Target, acylphosphatase from Thermogymnomonas acidicola: MGMKSYRVRFFGRVQGVNFRRSTADMARRLGVRGWVMNMPDGSVEALLQGPEERVRELVDYCRTSIRLASVTRVQLEEVEAEEFMDFTVRL

Starting nanobody, numbered sequentially along the chain: QVQLQESGGGLVMTGGSLRLSCAVSGRTNSISTMAWFRQAPGKEREFVSGMELLLEKTYSADSVKDRFTISRDKTKNTVYLQMNSLKPEDTAVYYCAASRSMYPRGMGEALHYDYWGQGTQVTVSS

Computed backbone of the complex, before any changes:
């Protein structure tokens, strides 16, 4: 399983609930690179770069396991992206 | 942009089996969920079985979950519905549907699907 890049958008109660920090912490544990940021429409967008299995684990964590969040829809697309060396929270 | 084509329908005796296929073409990199729905004459379209593609998680309606299995061939952009122990009440037009999104509590809602095939008839005789 090679490196893949996914652009993901999480909808629901996902801002103001520690979502970005929780995502970044788990991404670093899994070795997933990229970024996460709040969007003006109230959603959270991320670019997740890593082995497909690790990205799958991260997406599943984000949609079900961030205690104060309530994810109602996840939009995901495989994309071409520059290589990232870490995982960051963007503002 | 995304097109879905069902195949594999037909006439089968009670107790028999069929496998439906759904070929996906076009811009498939944004498809997150695939599902099968069915509609019998005079009835509402109903959810049969679905799959979240990245997560590889499957869900089936209670009425079919012991008899029908959804599966995917990752190399062919194709989703299947294996239908076993068929009953006359399974007679319907079966539709393949695709969504750009995953809905944790809404996979069975037809309004969440962006693309639909034209349907394939399954007829189960006694």
């Amino acid at each position: 399983m090679g490196m893949k890049s996914y652009r993901v958008r999480f909808f629901g109660r996902v801002q103001g609930v520690n979502f970005r920090r929780s995502t970044a912490d788990m991404a670093r544990r899994l070795g997933v690179r990229g970024w996460v940021m709040n969007m003006p429409d109230g959603s959270v967008e991320a670019l997740l770069q890593g082995p497909e299995e690790r990205v799958r684990e991260l997406v599943d964590y984000c949609r079900t396991s961030i205690r104060l969040a309530s994810v109602t829809r996840v939009q995901l697309e495989e994309v071409e992206a520059e290589e990232f060396m870490d995982f960051t929270v963007r503002l | 942009q995304v097109q879905l084509q069902e195949s594999g329908g037909g006439l089968v005796m009670t107790g028999g089996s069929l496998r439906l296929s759904c070929a996906v073409s076009g811009r498939t990199n944004s498809i997150s969920t695939m599902a099968w729905f069915r509609q019998a004459p005079g009835k509402e379209r109903e959810f049969v079985s679905g799959m979240e593609l990245l997560l590889e998680k499957t869900y089936s309606a209670d009425s079919v979950k012991d008899r029908f299995t959804i599966s995917r061939d990752k190399t062919k952009n194709t989703v299947y519905l294996q239908m076993n122990s068929l009953k006359p009440e399974d007679t319907a037009v079966y539709y393949c549907a695709a969504s750009r999104s995953m809905y944790p509590r809404g996979m069975g809602e037809a309004l969440h699907y962006d693309y639909w095939g034209q349907g394939t008839q399954v007829t189960v005789s006694s």

All structures and binding effects here are computed, not measured.

## Variant 1

Binder Ser32 in CDR1 hydrogen-bonds to the backbone of target Leu76, while Arg100 in CDR3 grazes target Val74, Gln75 and Leu76. What does Ser32→Thr/Arg100→Thr do?

Prediction: It underperforms the starting design badly in silico. No reliable binding pose emerges, so neither mutation can be singled out.

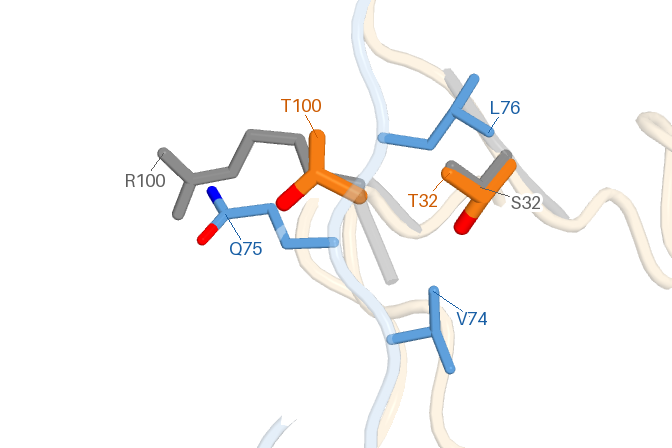
Ser32→Thr/Arg100→Thr overlaid on the earlier pose near target Val74, Gln75 and Leu76, with old side chains gray, new ones orange and target residues blue. The close-ups each come from a single predicted structure, whose polar contacts are dashed; the text goes by what most predictions agree on, which may be fewer bonds.

## Variant 2

Binder Leu54 in CDR2 nestles among target Tyr6, Glu52, Arg56, Val59 and Leu76, and Tyr103 in CDR3 rests on target Arg73. How does Leu54→Ile/Tyr103→Phe fare?

Prediction: It is far less likely to bind, by the model. Both swaps are chemically modest, yet the complex cannot be placed with confidence, leaving the cause open.

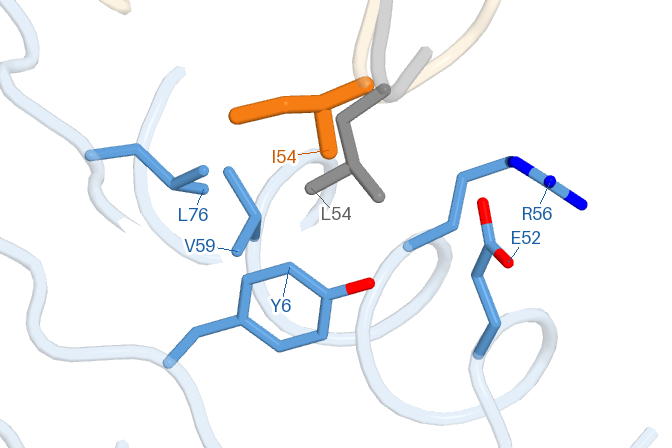
Leu54→Ile overlaid on the earlier pose, with target Tyr6, Glu52, Arg56, Val59 and Leu76.

## Variant 3

Binder Asn29 in CDR1 hydrogen-bonds to target Glu77 and Glu78, and Met102 in CDR3 pairs backbones with target Val74. What follows from Asn29→Asp/Met102→Leu?

Prediction: The predicted effect is strongly negative. Leu102 keeps the pairing, but Asp29 hardly reaches the glutamates and CDR2 loses some packing. Repulsion between acidic side chains is plausible, though Leu102 may contribute.

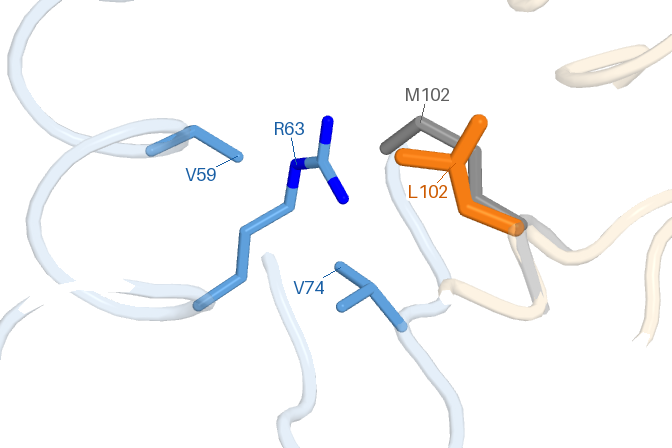
Met102→Leu with target Val59, Arg63 and Val74.

## Variant 4

Binder Arg100 only skims the target strand from Val74 to Leu76. Does Arg100→Lys matter?

Prediction: It performs on a par with the starting design in silico, and Arg100 stays. Lysine makes equally faint contact, suggesting that this side chain adds little.

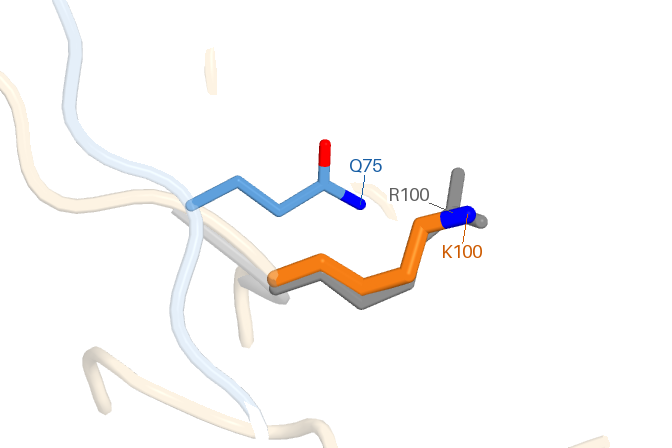
Arg100→Lys beside target Gln75.

## Variant 5

Binder Ser32 meets the target through a hydrogen bond to the Leu76 backbone. What about Ser32→Asn?

Prediction: It is predicted to boost binding and becomes the running best. Asn32 keeps the bond and also lies against Leu76, while binder Ser101 gains a hydrogen bond to target Gln75. This closer fit probably outweighs the contacts that binder Asn29 and Ser30 lose with target Glu78 and Glu77.

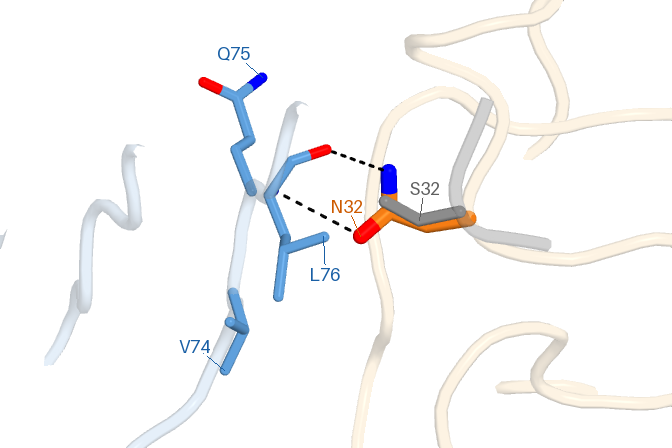
Ser32→Asn with target Val74, Gln75 and Leu76.

## Variant 6

Binder Leu55 in CDR2 covers Arg56, Val59 and Arg63 on the target helix, while Arg100 remains peripheral. How does Leu55→Ala/Arg100→Ala compare with the running best?

Prediction: It underperforms by a wide margin in silico. Ala55 reaches only Arg56, binder Leu54 slips off target Tyr6 and Glu52, and binder Glu56 loses its salt bridge to target Arg56. Lost hydrophobic bulk at 55 is the likelier cause, though it is not tested alone.

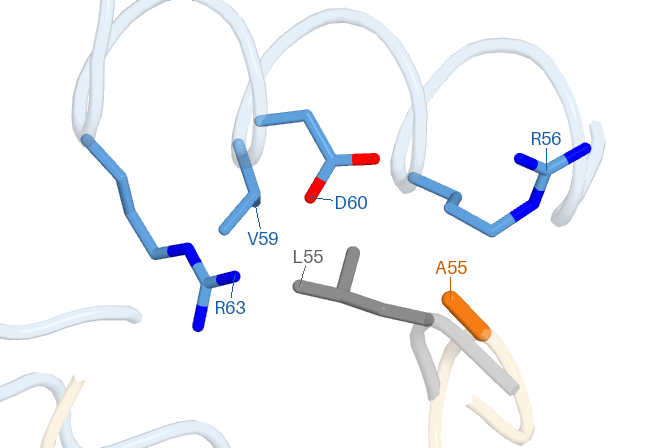
Leu55→Ala with target Arg56, Val59, Asp60 and Arg63.

## Variant 7

Binder Arg100 now just brushes target Val74 and Gln75. What happens with Arg100→Tyr?

Prediction: The predicted effect is neutral, and the running best stands. The ring hardly engages the target either, so positive charge here appears dispensable.

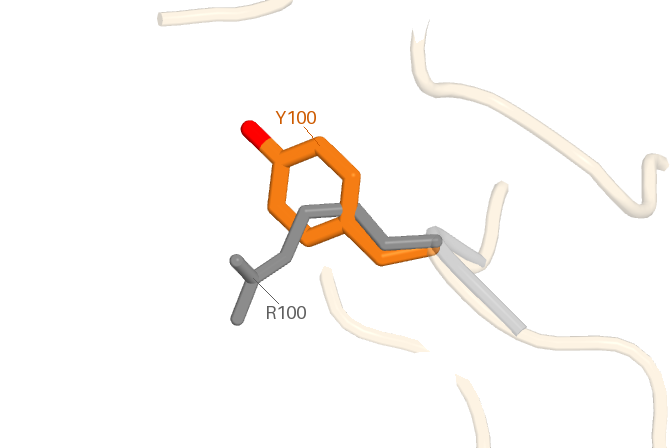
Arg100→Tyr, with no target residue near enough to be drawn.

## Variant 8

Binder Ser101 in CDR3 sits against target Arg73 and hydrogen-bonds to Gln75. What does the extra methyl group of Ser101→Thr do?

Prediction: The variant is less likely to bind than the running best, by the model. Thr101 keeps both interactions and adds packing against Gln75, and CDR1 regains contacts with target Glu77 and Glu78. The contacts do not explain the decline.

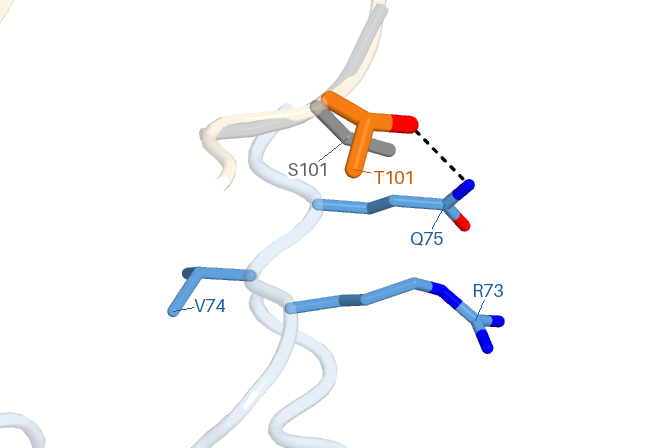
Ser101→Thr with target Arg73, Val74 and Gln75.

## Variant 9

Binder Asn32 contacts target Leu76, and Ser101 contacts target Arg73 and Gln75. How does Asn32→Asp/Ser101→Asp fare?

Prediction: It is predicted to diminish binding sharply. The contacts survive, and Asp101 even forms a salt bridge with Arg73. Stripping water from the new charges may cost more than the bridge returns, but their separate effects are unknown.

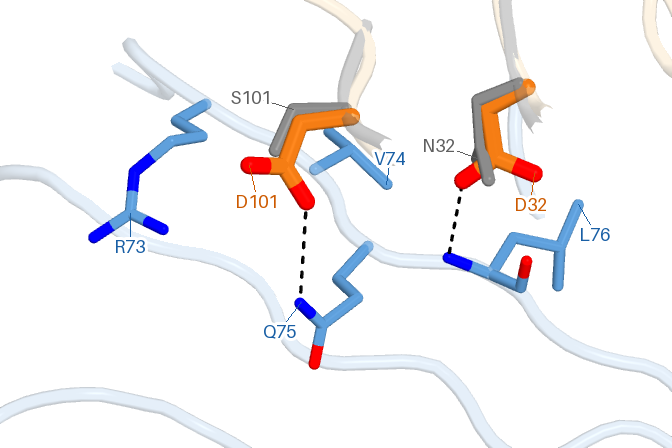
Asn32→Asp/Ser101→Asp with target Arg73, Val74, Gln75 and Leu76.

## Variant 10

Binder Asn29 touches and hydrogen-bonds to target Glu77, and Tyr103 leans on target Arg73. What comes of Asn29→Ser/Tyr103→Glu?

Prediction: It roughly matches the running best in silico and is not carried forward. Ser29 retains the hydrogen bond, and Glu103 still lies along Arg73, with mixed gains and losses elsewhere. An aromatic ring at 103 therefore seems optional, at least in this pairing.

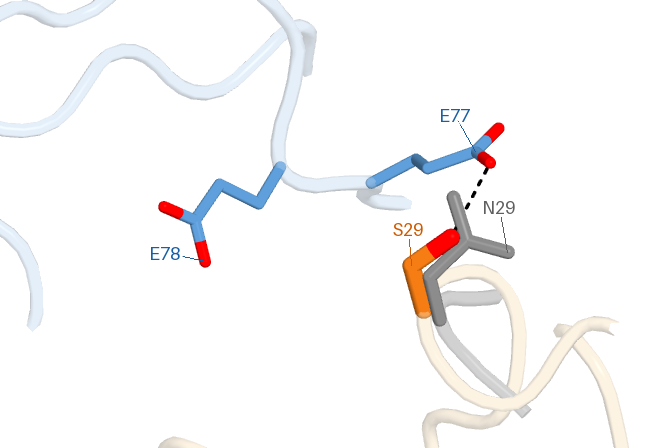
Asn29→Ser with target Glu77 and Glu78.

## Variant 11

Binder Asn32 bonds to the backbone of target Leu76, and Tyr103 contacts target Arg73. What if one lengthens and the other sheds its hydroxyl, in Asn32→Gln/Tyr103→Phe?

Prediction: The predicted effect is heavily negative. Both residues keep their partners, but binder Ser101 loses its bond to target Gln75, and framework Lys74 loses a salt bridge to target Glu52. Glutamine may nudge the interface out of place, although Phe103, also present in variant 2, is equally suspect.

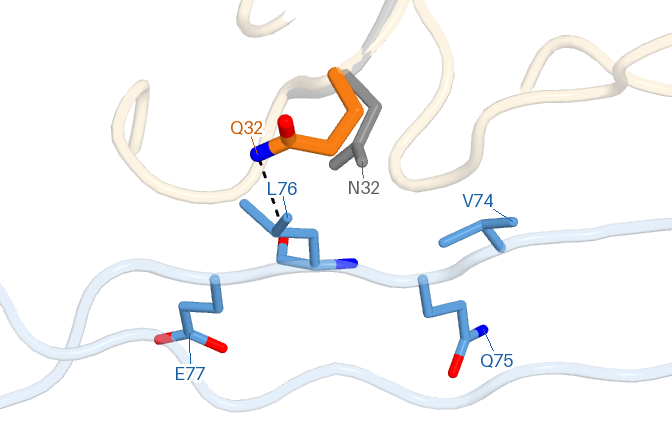
Asn32→Gln with target Val74, Gln75, Leu76 and Glu77.

## Variant 12

Binder Tyr59 in CDR2 scarcely reaches target Arg63, and Glu109 in CDR3 has no lasting target contact. Does Tyr59→Leu/Glu109→Lys make a difference?

Prediction: It outperforms the running best in silico, and both mutations are kept. Neither new residue steadily touches the target, but binder Pro104 now meets Arg63. The benefit may be indirect, through loop shape or overall charge, and cannot be assigned to either mutation.

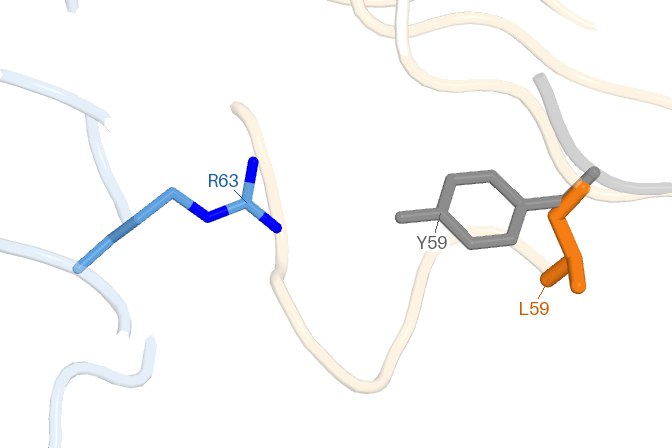
Tyr59→Leu near target Arg63.

## Variant 13

Binder Asn32 holds target Leu76, and Lys57 in CDR2 forms a salt bridge with target Asp60. What is the effect of Asn32→Gly/Lys57→Val?

Prediction: By the model, this variant is less likely to bind than the running best. Gly32 has no stable contact, Val57 only grazes target Arg63, and binder Ser101 lets go of target Gln75. Lost polar interactions on both strand and helix probably account for the drop.

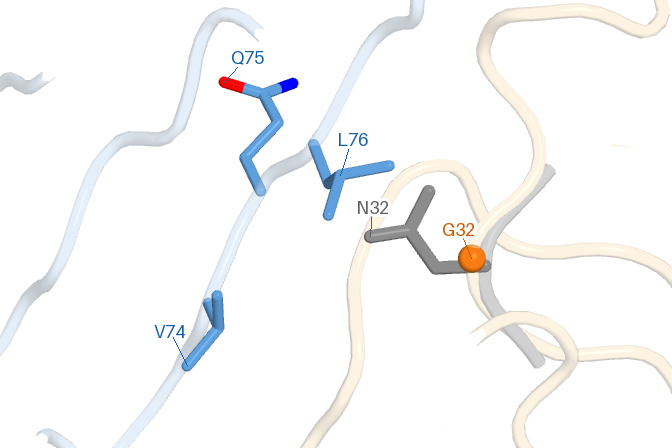
Asn32→Gly with target Val74, Gln75 and Leu76.

## Variant 14

Binder Tyr103 lies against the long side chain of target Arg73. How does Tyr103→Thr do?

Prediction: It is predicted to diminish binding greatly. Thr103 makes only glancing contact with target Thr72 and Arg73, binder Leu54 leaves target Tyr6, and binder Lys57 approaches the like-charged target Arg63. Since glutamate was tolerated in variant 10, threonine may be too short to cover Arg73.

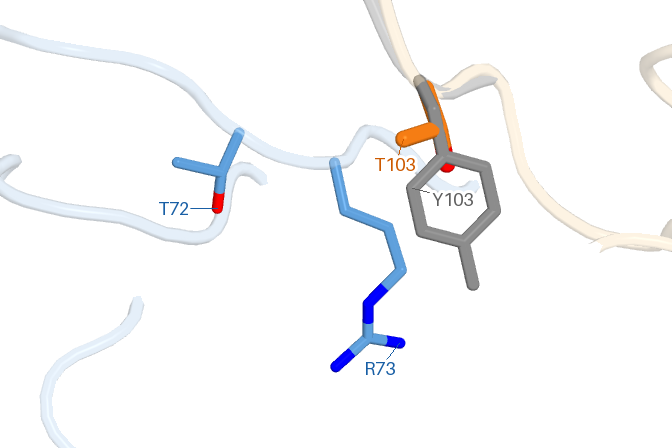
Tyr103→Thr with target Thr72 and Arg73.

## Variant 15

Binder Pro104 in CDR3 touches both Arg63 on the target helix and Thr72 on the strand. What does Pro104→Leu bring?

Prediction: In silico, it underperforms the running best severely. Leu104 gains a backbone hydrogen bond with Thr72 but leaves Arg63, and binder Leu54 and Leu55 lose packing. Proline's rigid ring may hold CDR3 in a shape that lets both loops seat together.

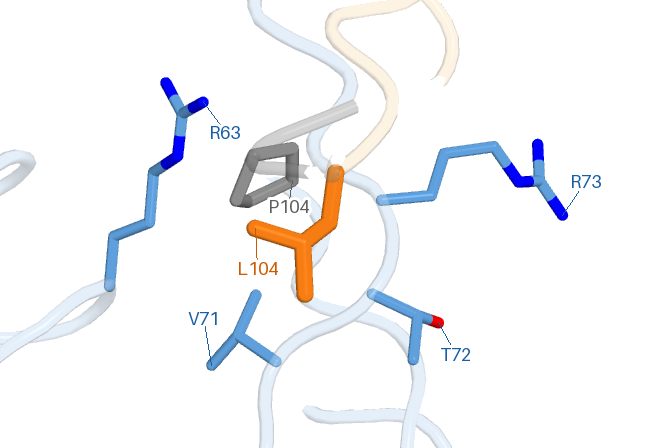
Pro104→Leu with target Arg63, Val71, Thr72 and Arg73.

## Variant 16

Binder Ser30 in CDR1 lightly touches target Leu76 and Glu77. Binder Leu54 contacts target Tyr6, Glu52 and Leu76, and its backbone hydrogen-bonds to Arg56. How does Ser30→Gly/Leu54→Phe compare?

Prediction: The predicted effect is positive, and both mutations are kept. Phe54 preserves those contacts and extends to target Val55, Arg56 and Val59. Gly30 stays marginal, and binder Asn29 releases target Glu77. The ring probably fills the hollow between helix and strands better, although glycine's share is not isolated.

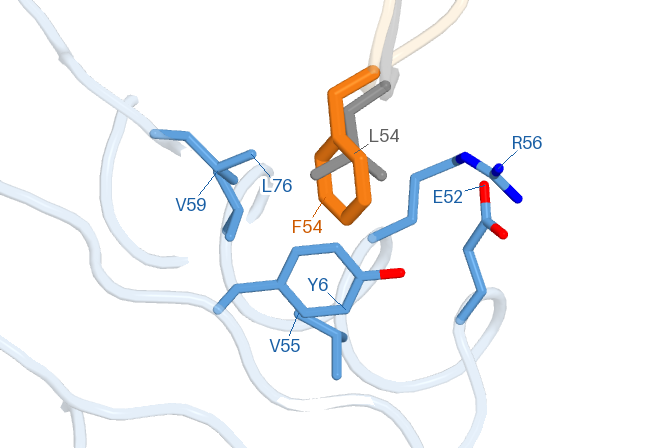
Leu54→Phe with target Tyr6, Glu52, Val55, Arg56, Val59 and Leu76.

## What the target asks of a binder

The overall best is variant 16, which carries Ser30→Gly/Ser32→Asn/Leu54→Phe/Tyr59→Leu/Glu109→Lys and far outperforms the starting design in silico, with a confidently modelled interface.

Final sequence: QVQLQESGGGLVMTGGSLRLSCAVSGRTNGINTMAWFRQAPGKEREFVSGMELFLEKTLSADSVKDRFTISRDKTKNTVYLQMNSLKPEDTAVYYCAASRSMYPRGMGKALHYDYWGQGTQVTVSS

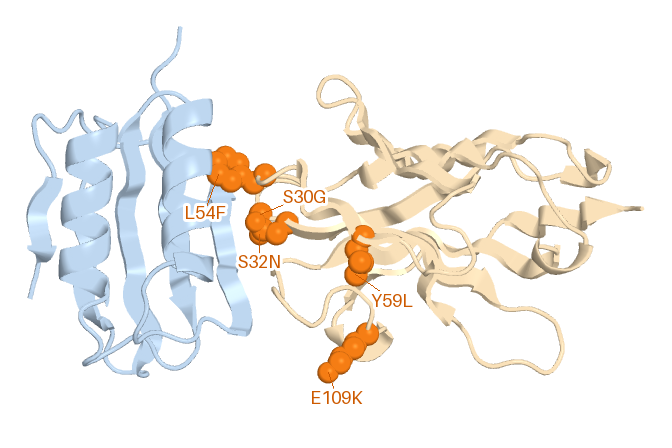
The final complex, with the target pale blue, the binder pale orange and side chains that differ from the start as orange spheres.

At the target helix, the predictions favor hydrophobic bulk: binder Phe54 in the hollow by target Tyr6, Val55, Val59 and Leu76, with binder Leu55 beside it. Charged partners surround them, pairing binder Glu52 with target Arg63, binder Glu56 with target Arg56, binder Lys57 with target Asp60, and binder Lys74 with target Glu52.

Along the target strand, they favor neutral, polar binder residues: Asn32 at Leu76 and a small Ser101 at Gln75. Binder Met102 pairs backbones with target Val74, position 103 appears to need enough length to lie along target Arg73, and Pro104 spans strand and helix. Position 100 accepts arginine, lysine or tyrosine, while Leu59 and Lys109 are favored as a pair without steady target contact.

The predictions argue against threonine at binder positions 101 or 103 and leucine at 104. With less certainty, since these mutations came in pairs, they also disfavor shrinking Leu55, removing the Lys57 salt bridge, and placing aspartate at 29, 32 or 101. An added hydrogen bond or salt bridge does not by itself ensure better predicted binding.